# Side-chain swaps in a nanobody against a bacterial DUF4160 protein

The target is a bacterial DUF4160 domain-containing protein, and the binder is a 116-residue nanobody. All structures and binding outcomes here come from computation, not measurement.

Target sequence: MLLLPSIKVGAWRLVVIPGDHEPRHVHARYGSAEANEVVAEIAADGTVKIRRANRALSRAQVRRALELVAEYSAGLMQLWETYC

Starting nanobody: QVQLVESGGGLVQPRGSLRLSCAASGFTSSIVIMSWYRQAPGKEREMVSTIEADDGSTNYSDSVKGRFTISRDNAKNTVYLHMNSLKPEDTAVYYCNAIVPRRSPWGQGTQVTVSS

Predicted complex (target, then binder):
């Protein structure tokens, strides 16, 4: 079974969807439910901008997701370049 | 200083076997994913296999499934690629990659050549 390209950190999974369109973005998903996600864009310099967040996530969870995307931005950009 | 050092490449006959090693050193943060990529002359670098640090989950490209196995020795901070049933199309420079916080470093590469 092929998993989507992703980085798992604790309860979070930072997902790159193969073949997705610009601008470069990732899905930070909490737990097992794909809908519990924050979608964030990663700029060329590695800065992170929120695109959207599921309302079920707390403000603290959204902040944590953005911190993780920023922390792993180099690896996520590599996954994007590989699969998108 | 952070280093990934590949070894074990060489010349091998078709249907032969080879084991590549990637030793990681100098990391102050935990490596979350270690991977093997390869690049043949005139082609783009492609993913071969990945292994996740936390649960050992593995993934393989379709071209190597059933023939290659990635494994990891956490005590030595080393990842292996066991290559069996080698074909001429497996000829490439094989690169080790690690994903860590803030960086995704690469090794220098090791040449694998499969010829009769």
């Amino acid at each position: 079974m092929l998993l989507l390209p992703s980085i798992k950190v604790g309860a979070w999974r930072l997902v790159v969807i193969p073949g997705d369109h610009e601008p470069r973005h990732v899905h930070a998903r909490y737990g097992s439910a794909e809908a519990n996600e924050v979608v964030a864009e990663i700029a060329a310099d590695g800065t992170v901008k929120i695109r959207r967040a599921n309302r079920a996530l707390s403000r603290a969870q959204v902040r944590r997701a953005l911190e993780l995307v920023a922390e792993y931005s180099a690896g996520l950009m590599q996954l994007w370049e590989t699969y998108c | 200083q952070v280093q990934l050092v590949e070894s074990g490449g060489g010349l091998v006959q078709p249907r032969g076997s080879l084991r590549l090693s990637c030793a990681a050193s100098g990391f102050t943060s935990s490596i979350v994913i270690m991977s093997w990529y390869r690049q043949a002359p005139g082609k783009e670098r492609e993913m071969v296999s990945t292994i996740e640090a936390d649960d050992g989950s593995t993934n393989y490209s379709d071209s190597v499934k059933g023939r290659f196995t990635i494994s990891r020795d956490n005590a030595k901070n080393t990842v292996y690629l066991h290559m069996n049933s080698l074909k001429p199309e497996d000829t490439a420079v094989y690169y080790c990659n690690a994903i860590v916080p803030r960086r995704s470093p690469w090794g220098q590469g090791t040449q694998v050549t499969v010829s009769s």

Numbering runs sequentially along each chain, not by an antibody scheme. The nanobody sits across a strand and a helical face of the target. In CDR1, Val32 rests against target Tyr72 and Ile33 against target Ile7. In CDR2, Glu52 and Asp54 form salt bridges with target Arg13 and Lys8, respectively.

In CDR3, Ile99 lies between target Ile7 and Gly75, Pro101 meets target Glu71 and Tyr72, and Arg102 shares a backbone hydrogen bond with that glutamate. Binder Asn97 and Ser104 both hydrogen-bond to target Gln78, which also touches framework Trp106.

## 1. Asp54→Glu

This CDR2 swap leaves predicted binding about the same. The longer glutamate keeps the negative charge but only grazes target Lys8, suggesting that the aspartate's salt bridge contributes little. Asp54 stays.

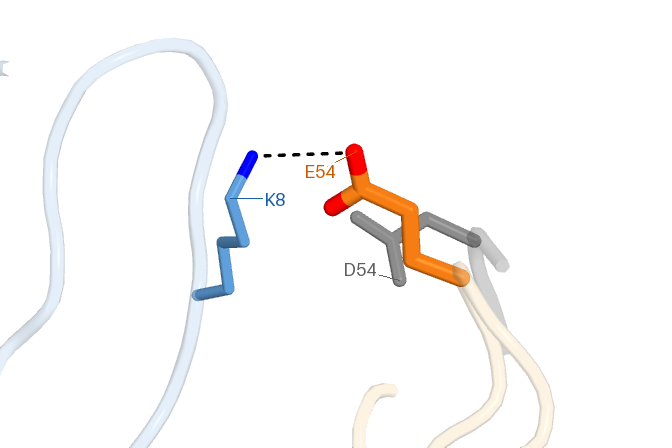
Asp54→Glu beside target Lys8, with the old side chain gray, the new one orange and target residues blue. Throughout, dashed lines are the polar contacts of just the one model drawn; the discussion ignores those that don't recur across predictions.

## 2. Ser57→Ile

Ser57→Ile, also in CDR2, is predicted to improve binding. Serine has no consistent target contact, whereas isoleucine reaches target Leu3, and binder Asp55 gains a salt bridge with target Arg13. The hydrophobic contact, better placement of the loop, or both could account for the gain. This variant becomes the best design so far.

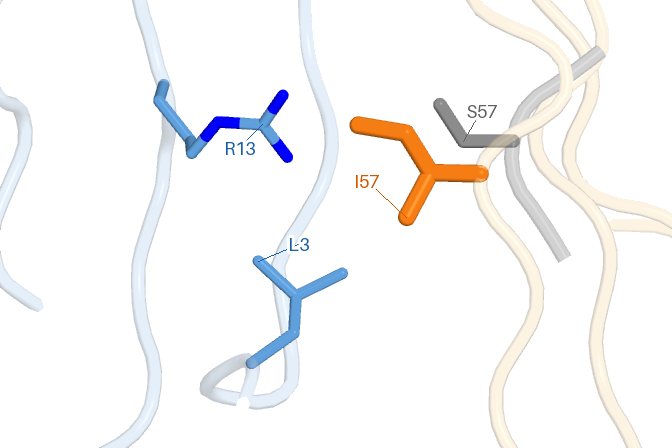
Ser57→Ile with target Leu3 and Arg13.

## 3. Arg102→Gly

With Arg102→Gly in CDR3, the design underperforms in silico. The backbone hydrogen bond to target Glu71 survives, so it cannot explain the drop. Glycine may loosen the loop, and it removes a positive charge near that glutamate. Arg102 is retained.

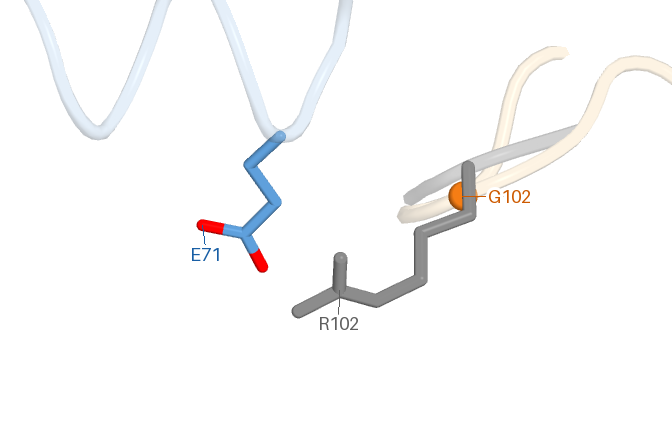
Arg102→Gly next to target Glu71.

## 4. Ser104→Pro

The CDR3 swap Ser104→Pro is expected to enhance affinity greatly. Serine's hydrogen bond to target Gln78 gives way to a proline ring resting on target Ala74, and framework Met47 gains contact with target Thr82. Proline restricts the backbone and offers a compact nonpolar surface, which may seat the loop better against the helix. The best design so far now carries Ile57 and Pro104.

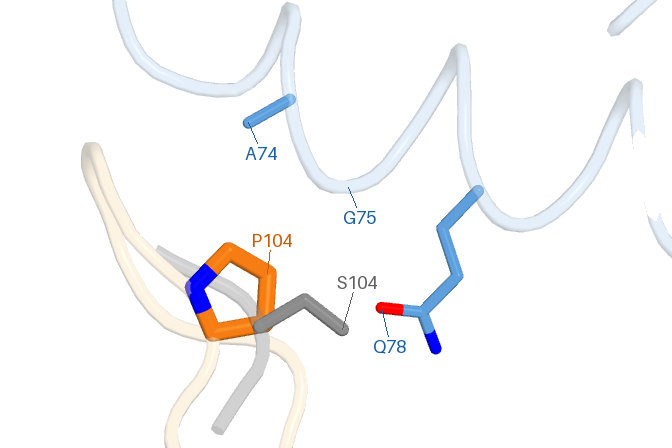
Ser104→Pro with target Ala74, Gly75 and Gln78.

## 5. Pro104→Phe

Pro104→Phe is strongly disfavored by the calculation. Phenylalanine lies against target Gly75 and Gln78 instead of Ala74, and binder Asn97 loses its hydrogen bond to Gln78, although binder Ile57 picks up target Leu3, a contact that comes and goes between models. Since proline beats both serine and phenylalanine, its compactness and rigidity probably matter more than hydrophobicity alone. Pro104 stays.

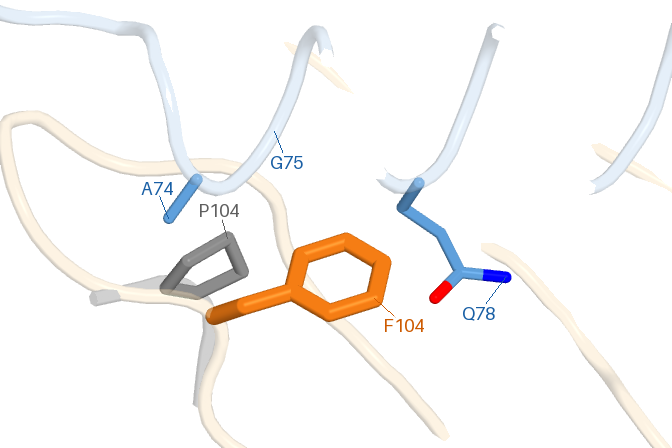
Pro104→Phe with target Ala74, Gly75 and Gln78.

## 6. Val100→Ala

Shortening this CDR3 side chain is predicted to impair binding severely. Valine and alanine both merely brush target Tyr72, and the variant even gains contacts, from binder Ile57 to target Leu3 and binder Ile99 to target Leu79. The contacts do not explain the loss; valine may instead support the loop's shape. The swap is dropped.

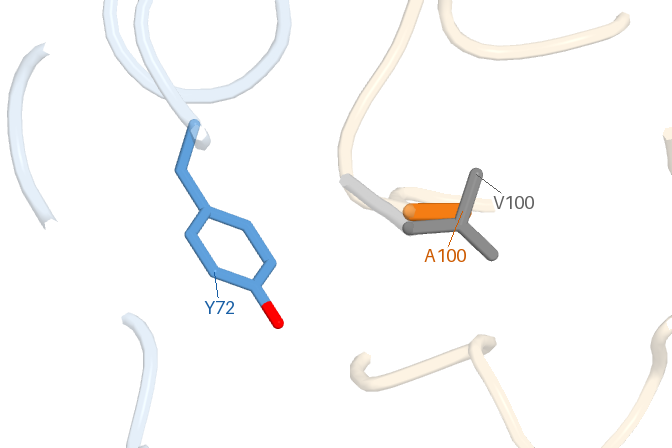
Val100→Ala near target Tyr72.

## 7. Asp54→Gln

The calculation rates Asp54→Gln about level with the best design so far. Neutral glutamine trades the salt bridge with target Lys8 for a hydrogen bond to the backbone of target Gly10. Together with the glutamate result, this suggests that the position accepts various polar side chains and needs no charge. Asp54 remains.

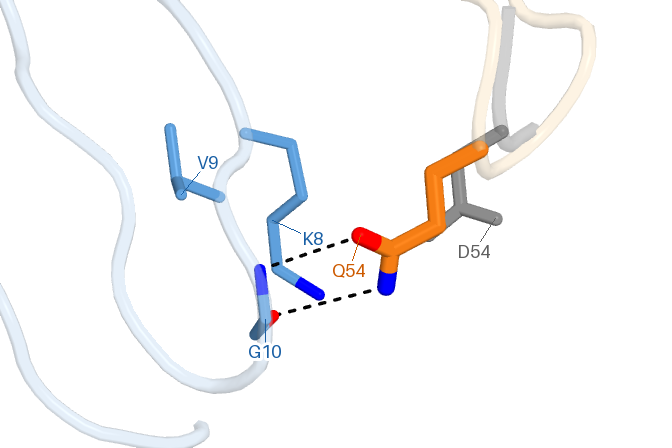
Asp54→Gln with target Lys8, Val9 and Gly10.

## 8. Val32→Phe

In CDR1, Val32→Phe is expected to reduce affinity sharply. Phenylalanine keeps valine's current contacts with target Ile7 and Tyr72 and adds target Val9, while binder Ile33 reaches target Pro5.

However, binder Glu52 and Asp55 lose their salt bridges to target Arg13, and Asp55 replaces Asp54 as the partner of target Lys8. The larger side chain seems to shift the nanobody along the strand, at a cost that the extra packing does not repay. Val32 is kept.

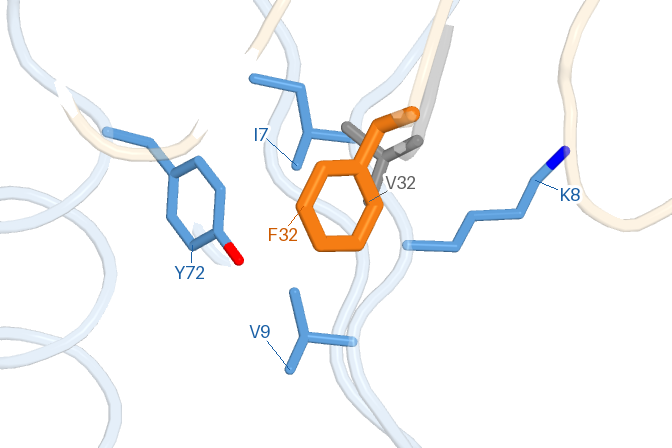
Val32→Phe among target Ile7, Lys8, Val9 and Tyr72.

## 9. Asn97→Asp

Asn97→Asp, at the base of CDR3, underperforms badly in silico. Asparagine hydrogen-bonds to target Gln78, but the variant yields no reliable binding pose to compare. Aspartate is nearly the same shape, so the likely problem is losing the amide's hydrogen-bond donor or bringing a charge into the interface. Asn97 stays.

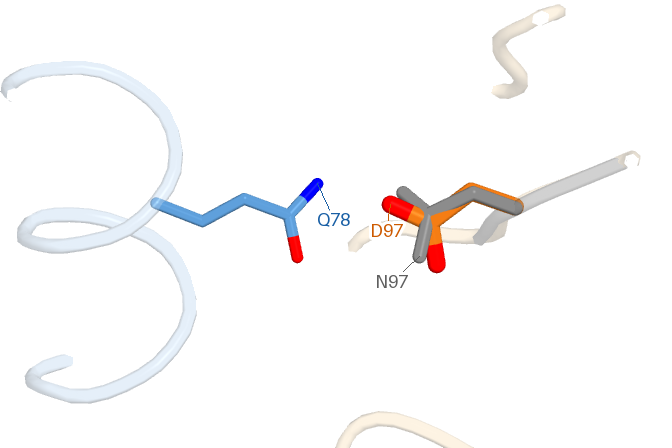
Asn97→Asp overlaid on the earlier design's pose, with target Gln78.

## 10. Asn59→Ser

Predicted affinity is essentially unchanged by Asn59→Ser in CDR2. Both side chains make only glancing contact with target Tyr83, consistent with a peripheral position where either small polar residue will do. The swap is not carried forward.

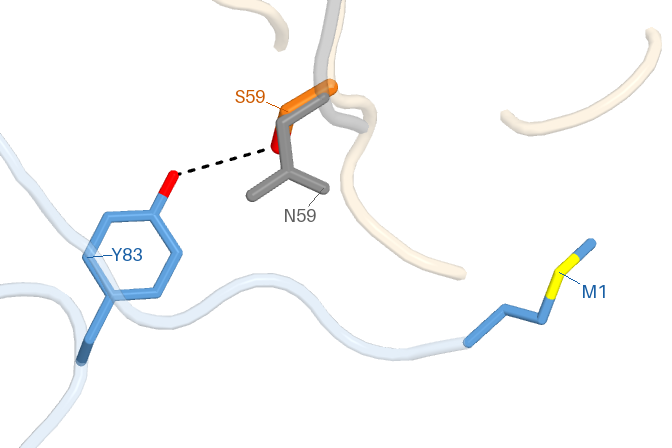
Asn59→Ser with target Met1 and Tyr83.

## 11. Val100→Pro

The calculation heavily disfavors Val100→Pro. Valine has little direct contact with target Tyr72, yet without it this variant cannot be placed confidently on the target. Proline removes a backbone NH and constrains the chain just ahead of binder Pro101. Alongside the alanine result, this suggests that valine helps shape CDR3, and it is retained.

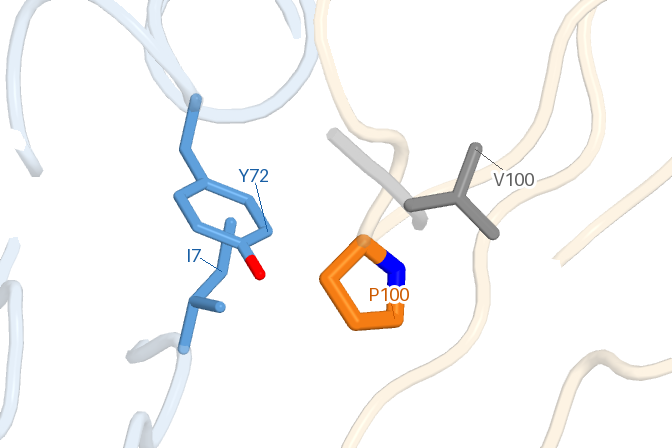
Val100→Pro with target Ile7 and Tyr72.

## 12. Ile99→Asn

This CDR3 swap is predicted to impair binding greatly. Isoleucine bridges target Ile7 on the strand and Gly75 on the helix, where the lack of a side chain leaves room for close approach. With asparagine, no dependable pose emerges, plausibly because a polar amide fills this nonpolar space poorly. Ile99 stays.

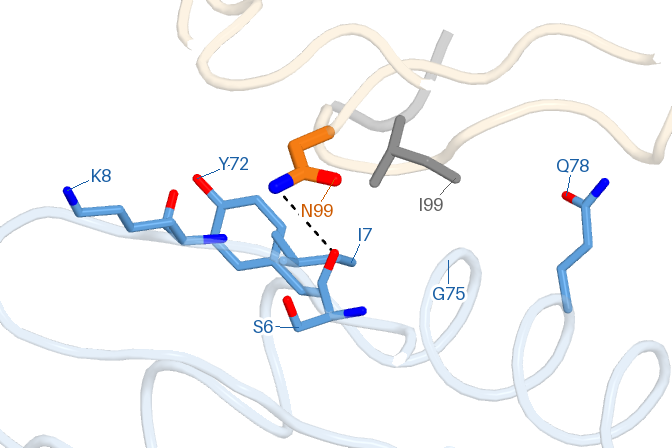
Ile99→Asn with target Ser6, Ile7, Lys8, Tyr72, Gly75 and Gln78.

## 13. Ile99→Glu

A large reduction in affinity is expected from Ile99→Glu. The model again fails to settle on a pose. Taking isoleucine's place against target Ile7 and Gly75 would probably mean both a poorer fit and an energetic cost for shielding a carboxylate from water. The swap is discarded.

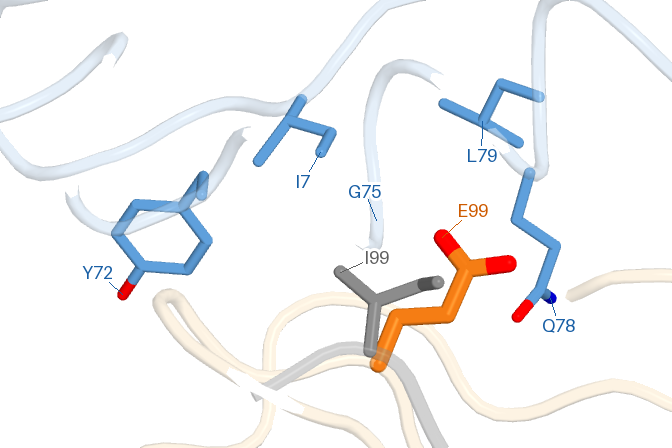
Ile99→Glu overlaid on the earlier design's pose, with target Ile7, Tyr72, Gly75, Gln78 and Leu79.

## 14. Ile99→Tyr

The Ile99→Tyr variant underperforms in silico by a wide margin. Its placement is too uncertain to assign contacts. Tyrosine offers plenty of nonpolar surface, but its long, flat side chain may not fit the space between target Ile7 and Gly75. Isoleucine is kept.

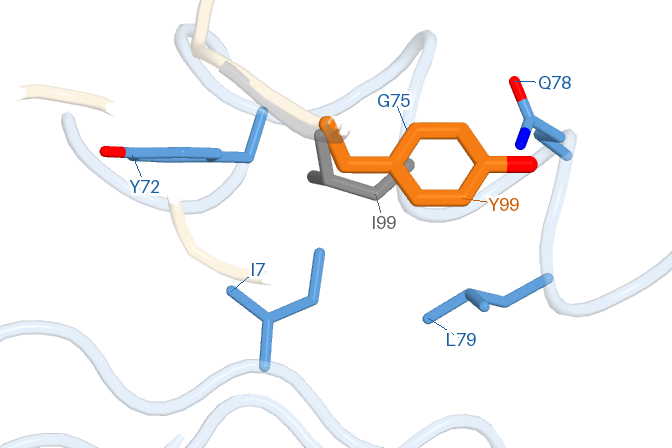
Ile99→Tyr overlaid on the earlier design's pose, with target Ile7, Tyr72, Gly75, Gln78 and Leu79.

## 15. Val32→Glu

Val32→Glu is predicted to impair binding markedly. Glutamate still touches target Ile7 and Tyr72, but brings a charge to that hydrophobic patch. Binder Ile33 gains target Pro5 and Leu79, and binder Glu52 also meets Pro5, while Glu52 and Asp55 lose their salt bridges to target Arg13.

Phenylalanine breaks those same bridges, so a longer side chain here, charged or not, appears to push CDR2 out of position. Val32 stays.

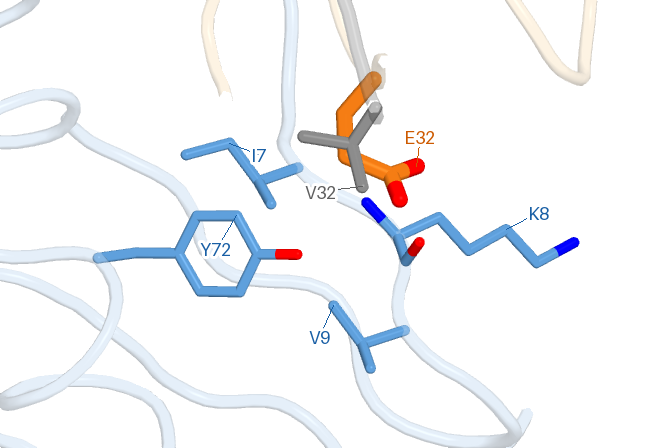
Val32→Glu among target Ile7, Lys8, Val9 and Tyr72.

## 16. Ile99→Leu

Ile99→Leu is strongly disfavored by the calculation. Leucine matches isoleucine in size and hydrophobicity but branches one carbon farther from the backbone, and it gives no trustworthy pose. Taken with asparagine, glutamate and tyrosine, this points to a need for isoleucine's particular shape, whether to fit against target Ile7 and Gly75 or to hold the loop's conformation. Ile99 is retained.

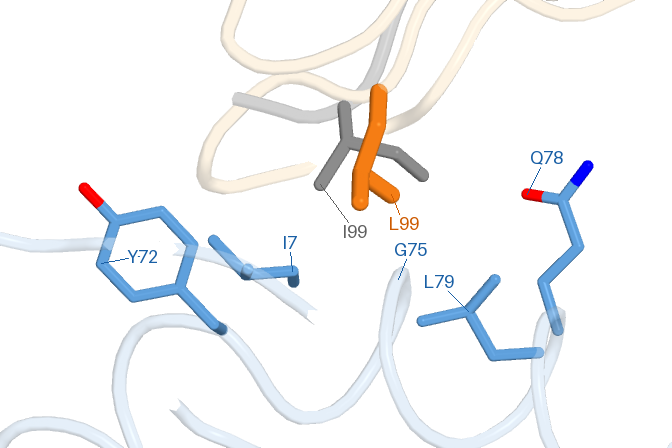
Ile99→Leu with target Ile7, Tyr72, Gly75, Gln78 and Leu79.

## 17. Pro101→Tyr

In CDR3, Pro101→Tyr is expected to reduce affinity substantially. Proline nestles against target Glu71 and Tyr72, whereas the tyrosine variant has no well-defined position on the target. Added bulk and a freer backbone could both disturb this part of the loop. Pro101 stays.

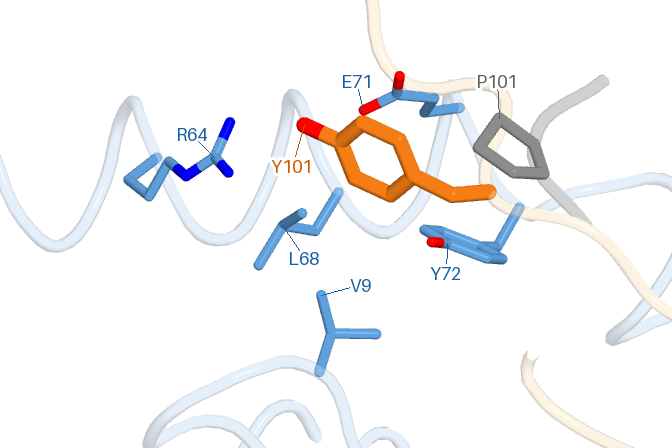
Pro101→Tyr overlaid on the earlier design's pose, with target Val9, Arg64, Leu68, Glu71 and Tyr72.

## The resulting design

The best design overall is variant 4, which combines Ser57→Ile and Ser104→Pro. It far outperforms the starting nanobody in silico, and its interface is modelled with moderate confidence.

Final nanobody: QVQLVESGGGLVQPRGSLRLSCAASGFTSSIVIMSWYRQAPGKEREMVSTIEADDGITNYSDSVKGRFTISRDNAKNTVYLHMNSLKPEDTAVYYCNAIVPRRPPWGQGTQVTVSS

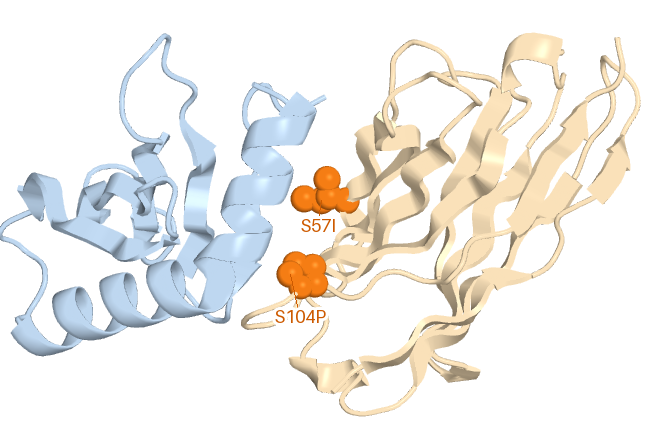
The whole final complex, with the target pale blue, the binder pale orange and the side chains that differ from the start as orange spheres.

## What this target wants from a binder

The predictions favor closely fitted nonpolar side chains where the target's strand meets its helix. Binder Val32 and Ile33 cover target Ile7, with Val32 also touching Tyr72, and binder Ile99 spans target Ile7 and Gly75. Along the helix, proline is preferred at binder positions 101 and 104, against target Glu71, Tyr72 and Ala74. Valine is preferred at 100 despite its slight contact.

Polar contacts surround this core. The calculation favors a neutral amide at binder position 97, facing target Gln78, and arginine over glycine at 102, which in the final model also forms a salt bridge with target Glu71. Framework Tyr37 hydrogen-bonds to target Gln78 and Thr82, and framework Met47 rests on target Thr82 and Tyr83, though neither is varied here.

In CDR2, acidic Glu52 and Asp55 pair with target Arg13. Isoleucine is favored over serine at 57, although its contact with target Leu3 is absent from the final model. Positions 54 and 59 tolerate the polar alternatives tried.

The predictions argue against aromatic bulk at binder positions 32, 99, 101 and 104, and against negative charge at 32, 97 and 99. They also disfavor replacing Ile99, even with leucine, and adding contacts at the expense of the salt bridges to target Arg13.